Substitutions in a nanobody against a TetR family regulator

The nanobody covered a largely helical surface of its target, a TetR family transcriptional regulator from Nitrobacteraceae. One helix offered small and aliphatic side chains before running into a charged loop, and a neighbouring patch presented leucine, methionine and proline.

Target sequence: MEELNGKMLACQILVTGLIARVANEQRDPLRFLTDFRDEIRAVVNGVRIAGIEDSERVRRIAVQTVDELFSLMKPPSSDEPAGSSS

Starting nanobody: QLQLVESGGGLVQAGGSMRLSCAASGSISDDRMGWHRQAPGKQRELVAAIKGDRTDYDDSVKGRFTISRDNTKNTVYLQMNSLKVEDTAVYYCARSVLGFGLRFYWGQGTQVTVSS

This is the structural model for those sequences.
Amino acid sequence: MEELNGKMLACQILVTGLIARVANEQRDPLRFLTDFRDEIRAVVNGVRIAGIEDSERVRRIAVQTVDELFSLMKPPSSDEPAGSSS
Amino acid sequence: QLQLVESGGGLVQAGGSMRLSCAASGSISDDRMGWHRQAPGKQRELVAAIKGDRTDYDDSVKGRFTISRDNTKNTVYLQMNSLKVEDTAVYYCARSVLGFGLRFYWGQGTQVTVSS
């Protein structure tokens, strides 16, 4: 359990940092992040994996994870987060 | 927390000029600063950005708008010339900071209205 959580945390940090650096080099970083998130969500929703009994639940968790990771990179205009934004 | 306060907006005739200011409560010398605008019913869009000595502009304002920065005053400016009615919008100062991720900080906005 702790080993898997540690590996997942490291991957999330690495991916978030890489995406942020790519976005920072774009003409419009916010537009890039928004467009990229939408592309990834579309890919995740279209994934079909043979042999997975509850693929809809896995897909839902993946979409939620994508949304959470991208929320770390574009906080709302207000100081008060509505959910997992900071 | 760092705050961004825009000023200088108002009503102006088409063809006129206006200068917006964005005062930051802390240092902005290492940050990407920019101006975005949002017209009624439209998405917020990038107008101009500055990082170090490099500037970038949306094609619709290139040649008419100039972004600049005074790091000693922690202030970013947007000089807007040859204003058109379609420039009417709320203008927001923006700061983006690269760290763990990429975070965006916004001012409250200042209204610019261009009348014909």
């Amino acid at each position: 359990m702790e080993e898997l959580n540690g590996k997942m945390l490291a991957c999330q940090i690495l991916v978030t940092g890489l995406i942020a650096r790519v976005a920072n080099e774009q003409r419009d970083p916010l537009r890039f992040l928004t467009d990229f998130r939408d592309e990834i969500r579309a890919v995740v929703n279209g994934v079909r994996i043979a042999g997975i009994e509850d693929s809809e639940r896995v897909r839902r968790i993946a979409v939620q994870t994508v949304d959470e990771l991208f929320s770390l990179m574009k906080p709302p205009s207000s100081d008060e987060p509505a959910g997992s934004s900071s | 927390q760092l705050q961004l306060v825009e000023s200088g907006g108002g009503l102006v005739q088409a063809g006129g000029s206006m200068r917006l200011s964005c005062a930051a409560s802390g240092s902005i010398s290492d940050d990407r600063m920019g101006w975005h605008r949002q017209a009624p019913g439209k998405q917020r869009e990038l107008v101009a950005a500055i990082k170090g000595d490099r500037t970038d502009y949306d094609d619709s304002v290139k040649g008419r708008f100039t972004i600049s920065r005074d790091n000693t005053k922690n202030t970013v400016y947007l000089q807007m010339n040859s204003l058109k009615v379609e420039d009417t919008a709320v203008y927001y100062c923006a700061r983006s900071v690269l760290g763990f991720g990429l975070r965006f900080y916004w001012g409250q906005g200042t209204q610019v209205t261009v009348s014909s």

Residues are numbered sequentially along each chain, without an antibody numbering scheme. All structures were computational predictions, and every outcome was calculated from the modelled interface rather than measured.

At the start, the binder's CDR3 lay across the target's helices, while its CDR1, CDR2 and framework gathered around target residues Arg27 to Leu30. Each candidate introduced substitutions into the running best nanobody and was compared with it.

1. Leu102Tyr replaced a CDR3 leucine that rested against target Ala20, Ala23, Asn24 and Leu33. Predicted affinity fell, and the leucine stayed. The candidate could not be placed reliably on the target, so I can only infer that this spot suited a compact aliphatic side chain better than a long phenol.

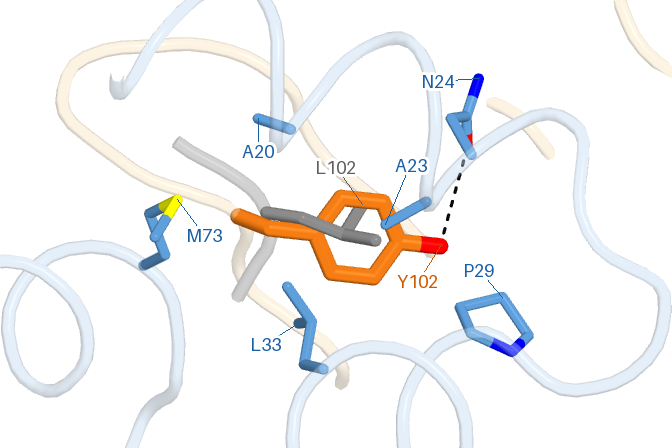
Leu102Tyr near target Ala20, Ala23, Asn24 and Leu33, with the old side chain gray, the new one orange and target residues blue. Here and below, any dashes link polar atoms that lie close in one sampled model; only those that persist from model to model count as bonds in the text.

2. Ser96Gly/Gly99Ser/Gly101Phe changed CDR3 residues that only grazed the target: Ser96 at its Asn24, Gly99 at its Arg21, and Gly101 at its Ala20 and Met73. The candidate ranked about the same and was not kept. The new phenylalanine merely brushed target Thr16 and Ala20, while binder Phe100 and Phe104 lost some packing, so the added bulk apparently bought little.

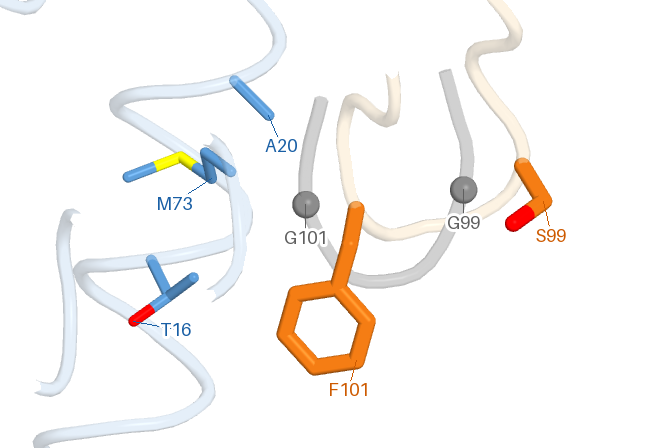
Gly101Phe and Gly99Ser with target Thr16, Ala20 and Met73.

3. Arg103Ile exchanged the CDR3 arginine lying on target Pro75. The predicted effect was negative, and no dependable binding geometry emerged. A short, branched isoleucine may have been a poor substitute for a flexible chain that can lie along a proline while keeping its charge in water.

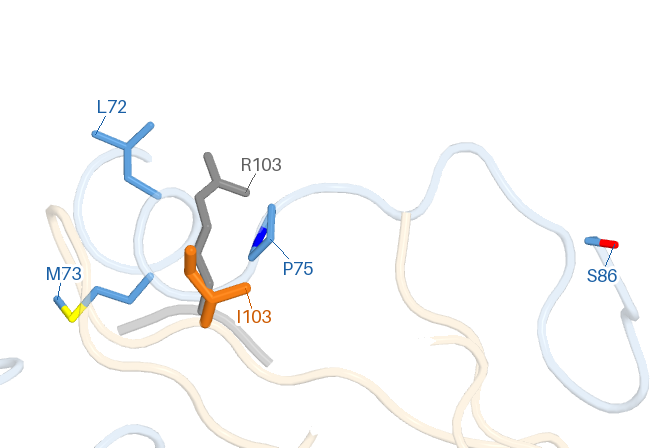
Arg103Ile beside target Leu72, Met73 and Pro75.

4. Asp56Tyr/Leu98Lys/Phe100Tyr altered both CDR2 and CDR3. Binder Asp56 had formed a salt bridge with target Arg27, Leu98 had covered target Ala20, Arg21 and Asn24, and Phe100 had met target Ile13, Thr16 and Leu72. The candidate ranked worse, and its placement was uncertain. Removing the acid, bringing lysine near a target arginine and making the ring more polar were all plausible costs.

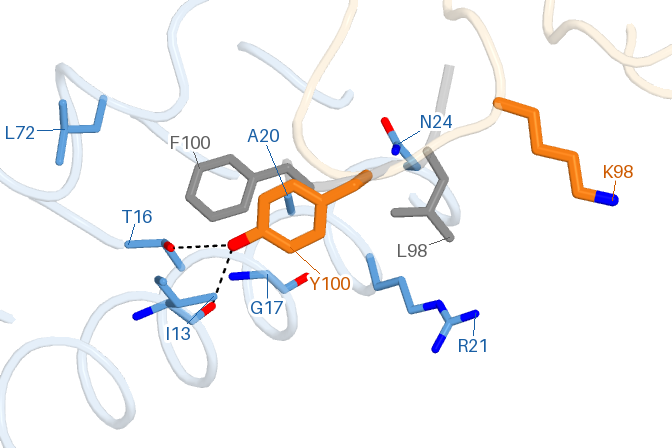
Phe100Tyr and Leu98Lys with target Ile13, Thr16, Ala20 and Arg21.

5. Phe100Tyr alone added a hydroxyl to the ring that touched target Ile13, Thr16 and Leu72. Predicted affinity dropped, leaving the starting design as the running best. There was no trustworthy complex to inspect, but burying a hydroxyl in mostly nonpolar surroundings could explain the loss.

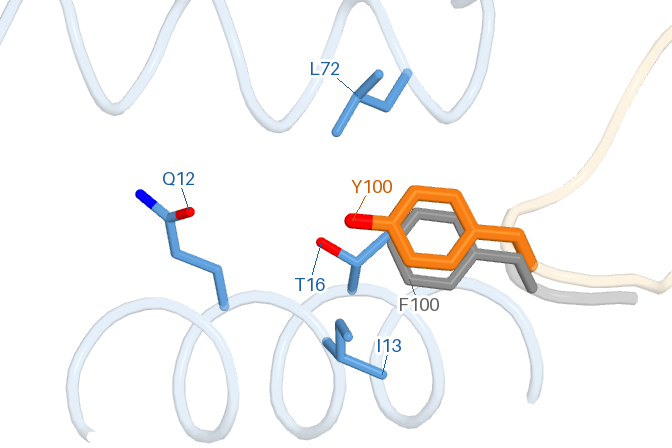
Phe100Tyr among target Gln12, Ile13, Thr16 and Leu72.

6. Gly101Tyr put a large side chain where CDR3 had only skimmed target Ala20 and Met73. The modelled interface improved, and this became the running best. The tyrosine packed against target Thr16, Leu72 and Met73 and hydrogen-bonded to that threonine, probably filling vacant space while giving its hydroxyl a partner. Nearby packing rearranged, and new hydrogen bonds joined the binder's Gly99 backbone to target Arg21 and binder Arg44 to target Ser84.

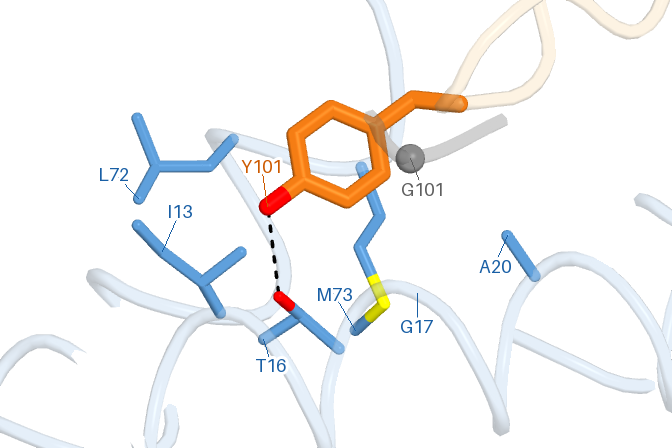
Gly101Tyr with target Thr16, Ala20, Leu72 and Met73.

7. Leu98Phe enlarged the CDR3 residue now sitting on target Ala20 and Asn24. Predicted affinity fell sharply, and the substitution was dropped. The nanobody had no convincing position on the target, so no contacts were available to explain why the ring fared so badly in this background.

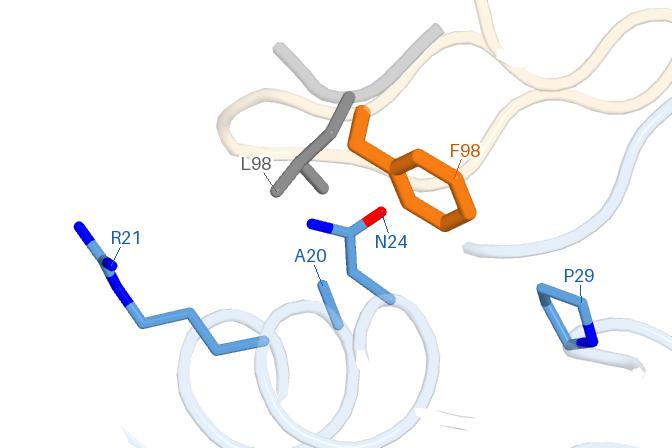
Leu98Phe near target Ala20, Arg21, Asn24 and Pro29.

8. Arg32Gly/Gly99Phe/Tyr101Gly removed the CDR1 arginine, which bonded to the target's Arg27 backbone and leaned on its Pro29. It also replaced the glycine bonded to target Arg21 and the tyrosine on target Thr16, Leu72 and Met73. The modelled interface deteriorated. Binder positions 32 and 99 made no lasting contact, and Gly101 only grazed target Ala20. Giving up the tyrosine probably contributed, though the other substitutions may have too.

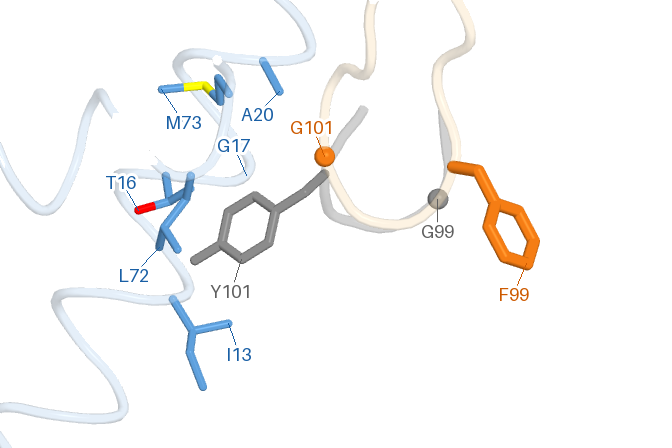
Tyr101Gly and Gly99Phe with target Thr16, Ala20, Leu72 and Met73.

9. Arg32His/Ser96Thr changed that same arginine, on target Arg27 and Pro29, along with a CDR3 serine that had no persistent contact. Predicted affinity rose, and both substitutions were carried forward. The histidine hydrogen-bonded to the target backbone at Gln26 and Arg27, and both new side chains touched target Pro29. In CDR2, binder Lys51 and Arg54 gained salt bridges to target Glu25, although framework Arg44 and Trp106 lost contacts. A closer fit around the target loop seems likely, but neither substitution can be credited alone.

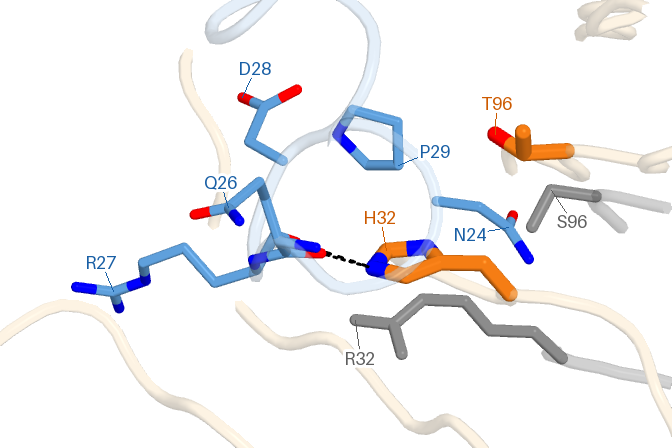
Arg32His and Ser96Thr beside target Gln26, Arg27 and Pro29.

10. Leu98Tyr/Phe100Trp enlarged the leucine on target Ala20, Arg21 and Asn24 and the phenylalanine, which now lay on target Ile13, Gly17 and Arg21. The candidate ranked far worse. Tyrosine kept the leucine's partners, but tryptophan only brushed target Gly17 and Ala20, and binder Tyr101 lost target Leu72. I suspect the indole fitted poorly, though it was not tested separately.

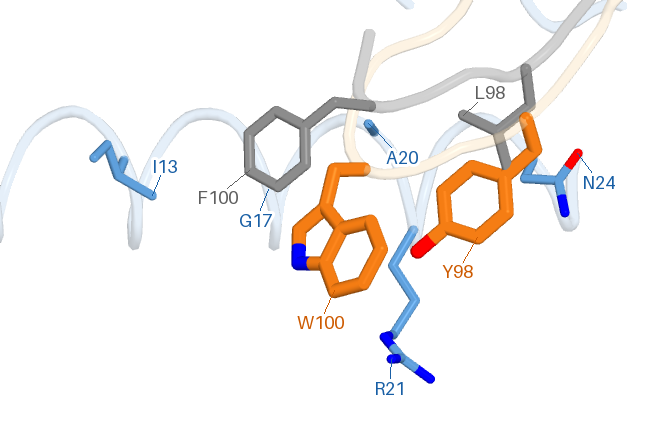
Leu98Tyr and Phe100Trp with target Ile13, Gly17, Ala20 and Arg21.

11. Phe100Trp/Tyr101Leu/Tyr105Asn replaced the ring on target Ile13, Gly17 and Arg21, its neighbour on target Thr16, Leu72 and Met73, and a CDR3 tyrosine without a stable partner. The predicted effect was strongly negative. The nanobody shifted, with tryptophan touching target Ile13 and bonding through its backbone to target Thr16. Leucine retained only target Leu72, suggesting that it lacked the tyrosine's reach as well as its hydroxyl.

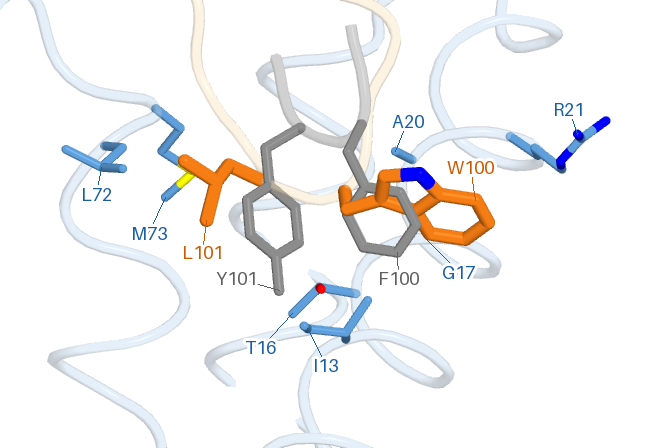
Tyr101Leu and Phe100Trp near target Ile13, Thr16, Leu72 and Met73.

12. His32Pro/Leu98Met/Leu102Arg changed the histidine bonded to the target loop and the leucines that shared target Ala20 and Asn24. Predicted affinity fell steeply, with no reliable model of the complex. Proline cannot supply histidine's side-chain hydrogen bonds, and arginine would bring a charge towards target Leu33, so either could have been costly.

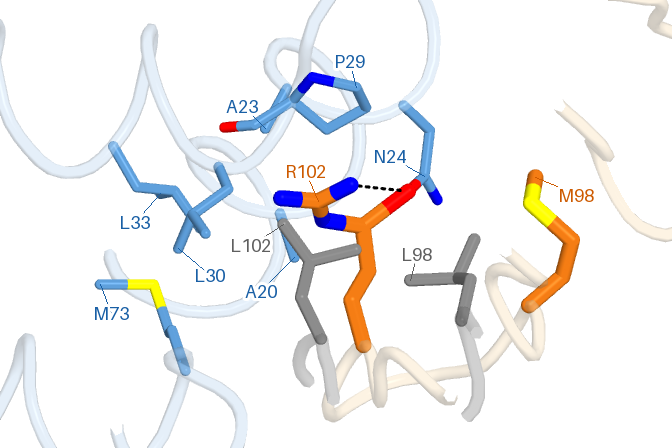
Leu102Arg and Leu98Met with target Ala20, Asn24 and Leu33.

13. His32Gln/Leu98Asp/Phe100Ile altered the binder's contacts with the target's Gln26 to Pro29 stretch and its helix from Ile13 to Asn24. This candidate ranked much worse, and its orientation was unresolved. An acid over target Ala20 and the loss of a flat ring over target Gly17 were possible causes that could not be separated from the histidine change.

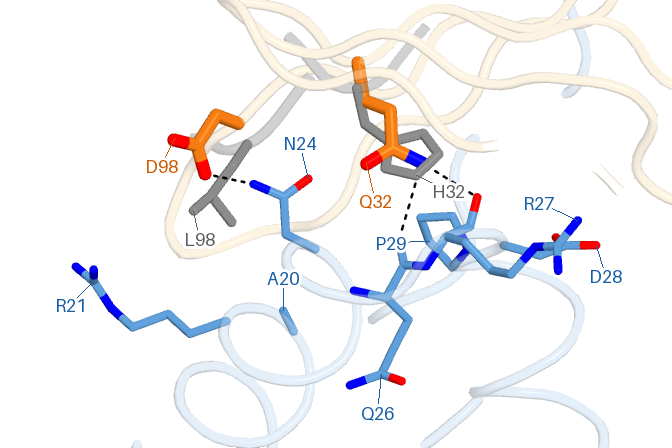
His32Gln and Leu98Asp with target Ala20, Arg21, Arg27 and Pro29.

14. Leu98Phe was made again, now alongside binder His32 and Thr96, where the leucine touched target Ala20, Arg21 and Asn24. Predicted affinity was essentially unchanged, so the running best stood. The ring kept the same partners, while the nanobody shifted and its Phe100 backbone lost a hydrogen bond to target Arg21. The contrast with candidate 7 suggests that tolerance for this ring depended on the rest of the binder.

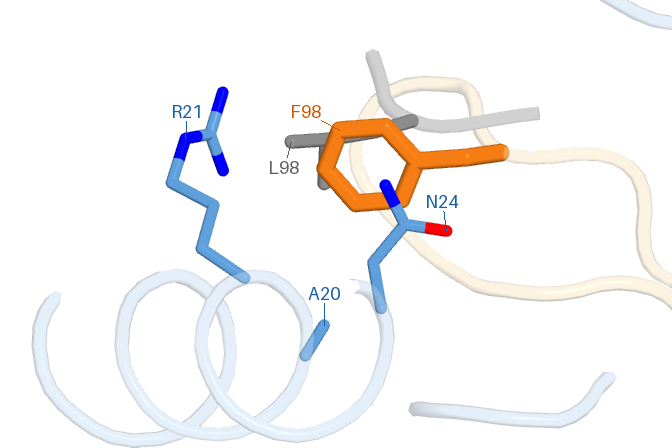
Leu98Phe beside target Ala20, Arg21 and Asn24.

15. Phe100Asp/Phe104Thr replaced one CDR3 ring on target Ile13, Gly17 and Arg21 and another on target Pro29, Leu30 and Leu33. A large fall in predicted affinity followed, and no credible binding mode was found. Small polar side chains presumably could not cover these hydrophobic patches.

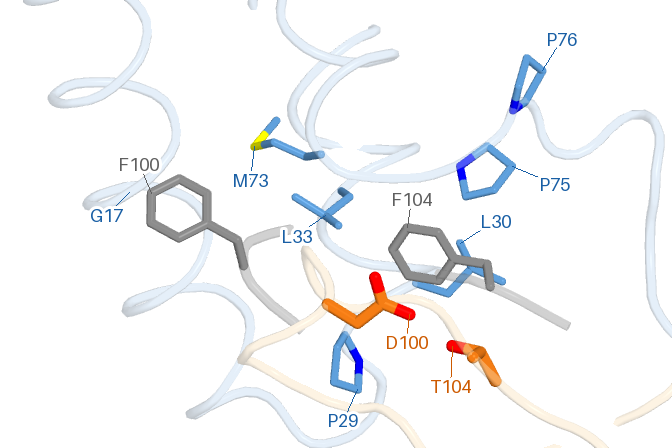
Phe104Thr and Phe100Asp with target Gly17, Pro29, Leu30 and Leu33.

16. Phe100Leu/Tyr101Phe trimmed the residue on target Ile13, Gly17 and Arg21 and removed the hydroxyl bonded to target Thr16. The modelled interface deteriorated. Leucine kept the backbone hydrogen bond to target Arg21 but lost the packing, whereas phenylalanine kept the tyrosine's packing but lost its hydrogen bond. Either loss could have mattered, and hydrophobicity alone seemed insufficient for this pair.

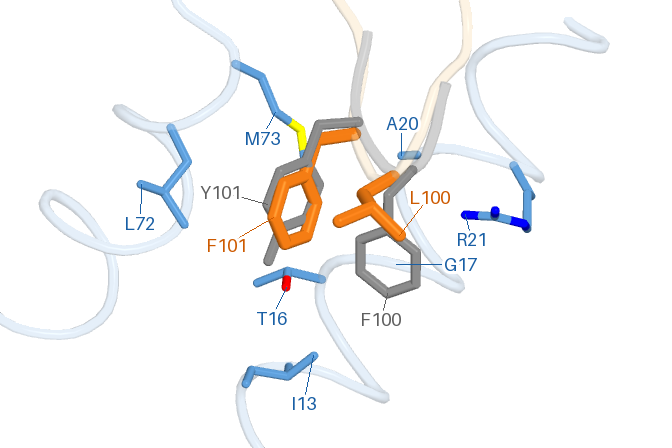
Tyr101Phe and Phe100Leu among target Ile13, Thr16, Arg21 and Leu72.

17. Asp30Lys/Leu98Phe/Gly99Asn reversed a CDR1 charge that had no regular target partner, enlarged the leucine on target Ala20, Arg21 and Asn24, and replaced the glycine bonded to that arginine. The candidate ranked better and became the running best. Phenylalanine kept the leucine's partners, while neither lysine nor asparagine engaged the target steadily. As the nanobody shifted, its His32 gained packing on target Arg27, its Lys51 bonded to the target's Asn24 backbone, and its Tyr101 reached target Pro75, although its Phe100 left target Arg21. Since Leu98Phe alone had been neutral, one or both companions probably helped indirectly, but the contacts did not show how.

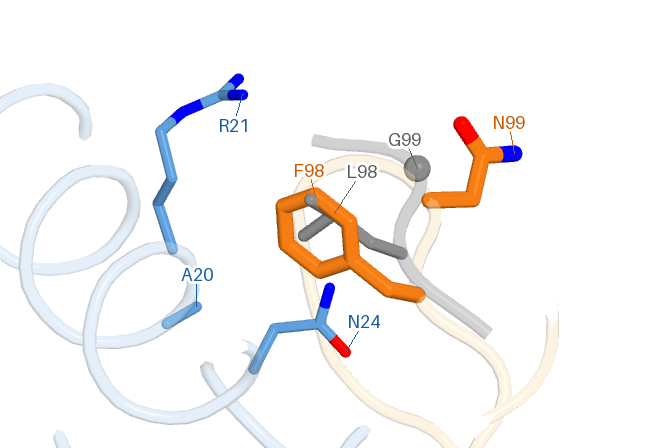
Leu98Phe and Gly99Asn with target Ala20, Arg21 and Asn24.

18. Phe98Ser/Phe100Ile removed the rings covering target Ala20, Arg21 and Asn24 and target Ile13 and Gly17, respectively. The predicted effect was severely negative, and both phenylalanines stayed. The complex could not be modelled with confidence, but the smaller side chains probably left much of the helix face uncovered.

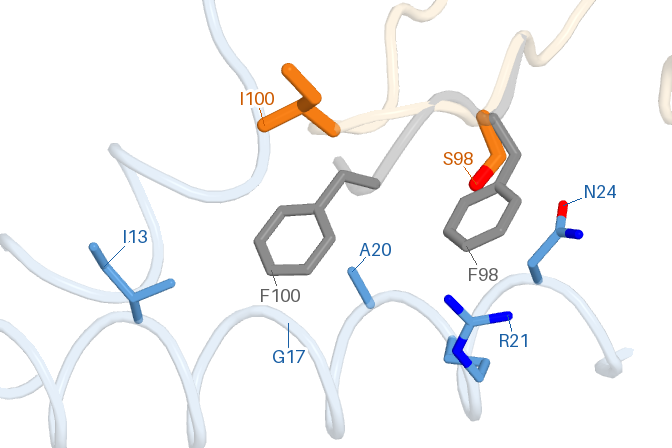
Phe98Ser and Phe100Ile, laid onto the earlier design's pose, with target Ile13, Gly17, Ala20, Arg21 and Asn24.

The overall best was candidate 17, carrying Asp30Lys/Arg32His/Ser96Thr/Leu98Phe/Gly99Asn/Gly101Tyr. It ranked far better than the starting nanobody, and its interface was predicted with moderate confidence.

Final nanobody: QLQLVESGGGLVQAGGSMRLSCAASGSISKDHMGWHRQAPGKQRELVAAIKGDRTDYDDSVKGRFTISRDNTKNTVYLQMNSLKVEDTAVYYCARTVFNFYLRFYWGQGTQVTVSS

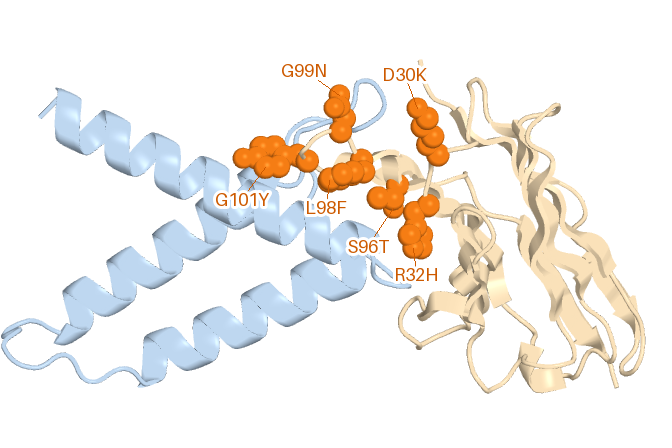
The whole final complex, with the target pale blue, the binder pale orange and side chains that differ from the start as orange spheres.

Against this target, the predictions favoured a hydrophobic CDR3 with closely matched shapes. Binder Tyr101 gave the only gain traced to a single substitution, pairing a ring on target Leu72 and Met73 with a hydrogen bond to target Thr16. Binder Phe100 suited target Ile13 and Gly17: every candidate replacing it ranked worse, although only tyrosine was tried alone. Single substitutions also supported keeping binder Leu102 against target Ala20 and Leu33, and binder Arg103 on target Pro75. Binder Phe104 covered target Pro29, Leu30 and Leu33 but was changed only in combination. Position 98 accepted leucine or, depending on the background, phenylalanine.

Around the target's loop, the predictions favoured polar partners, with binder His32 bonding to the backbone, Thr96 accompanying it on target Pro29, and Lys51 pairing with target Glu25. They argued against charged or small polar residues at the hydrophobic CDR3 positions, mostly on evidence from combined substitutions, and against extra bulk at binder positions 100 and 102.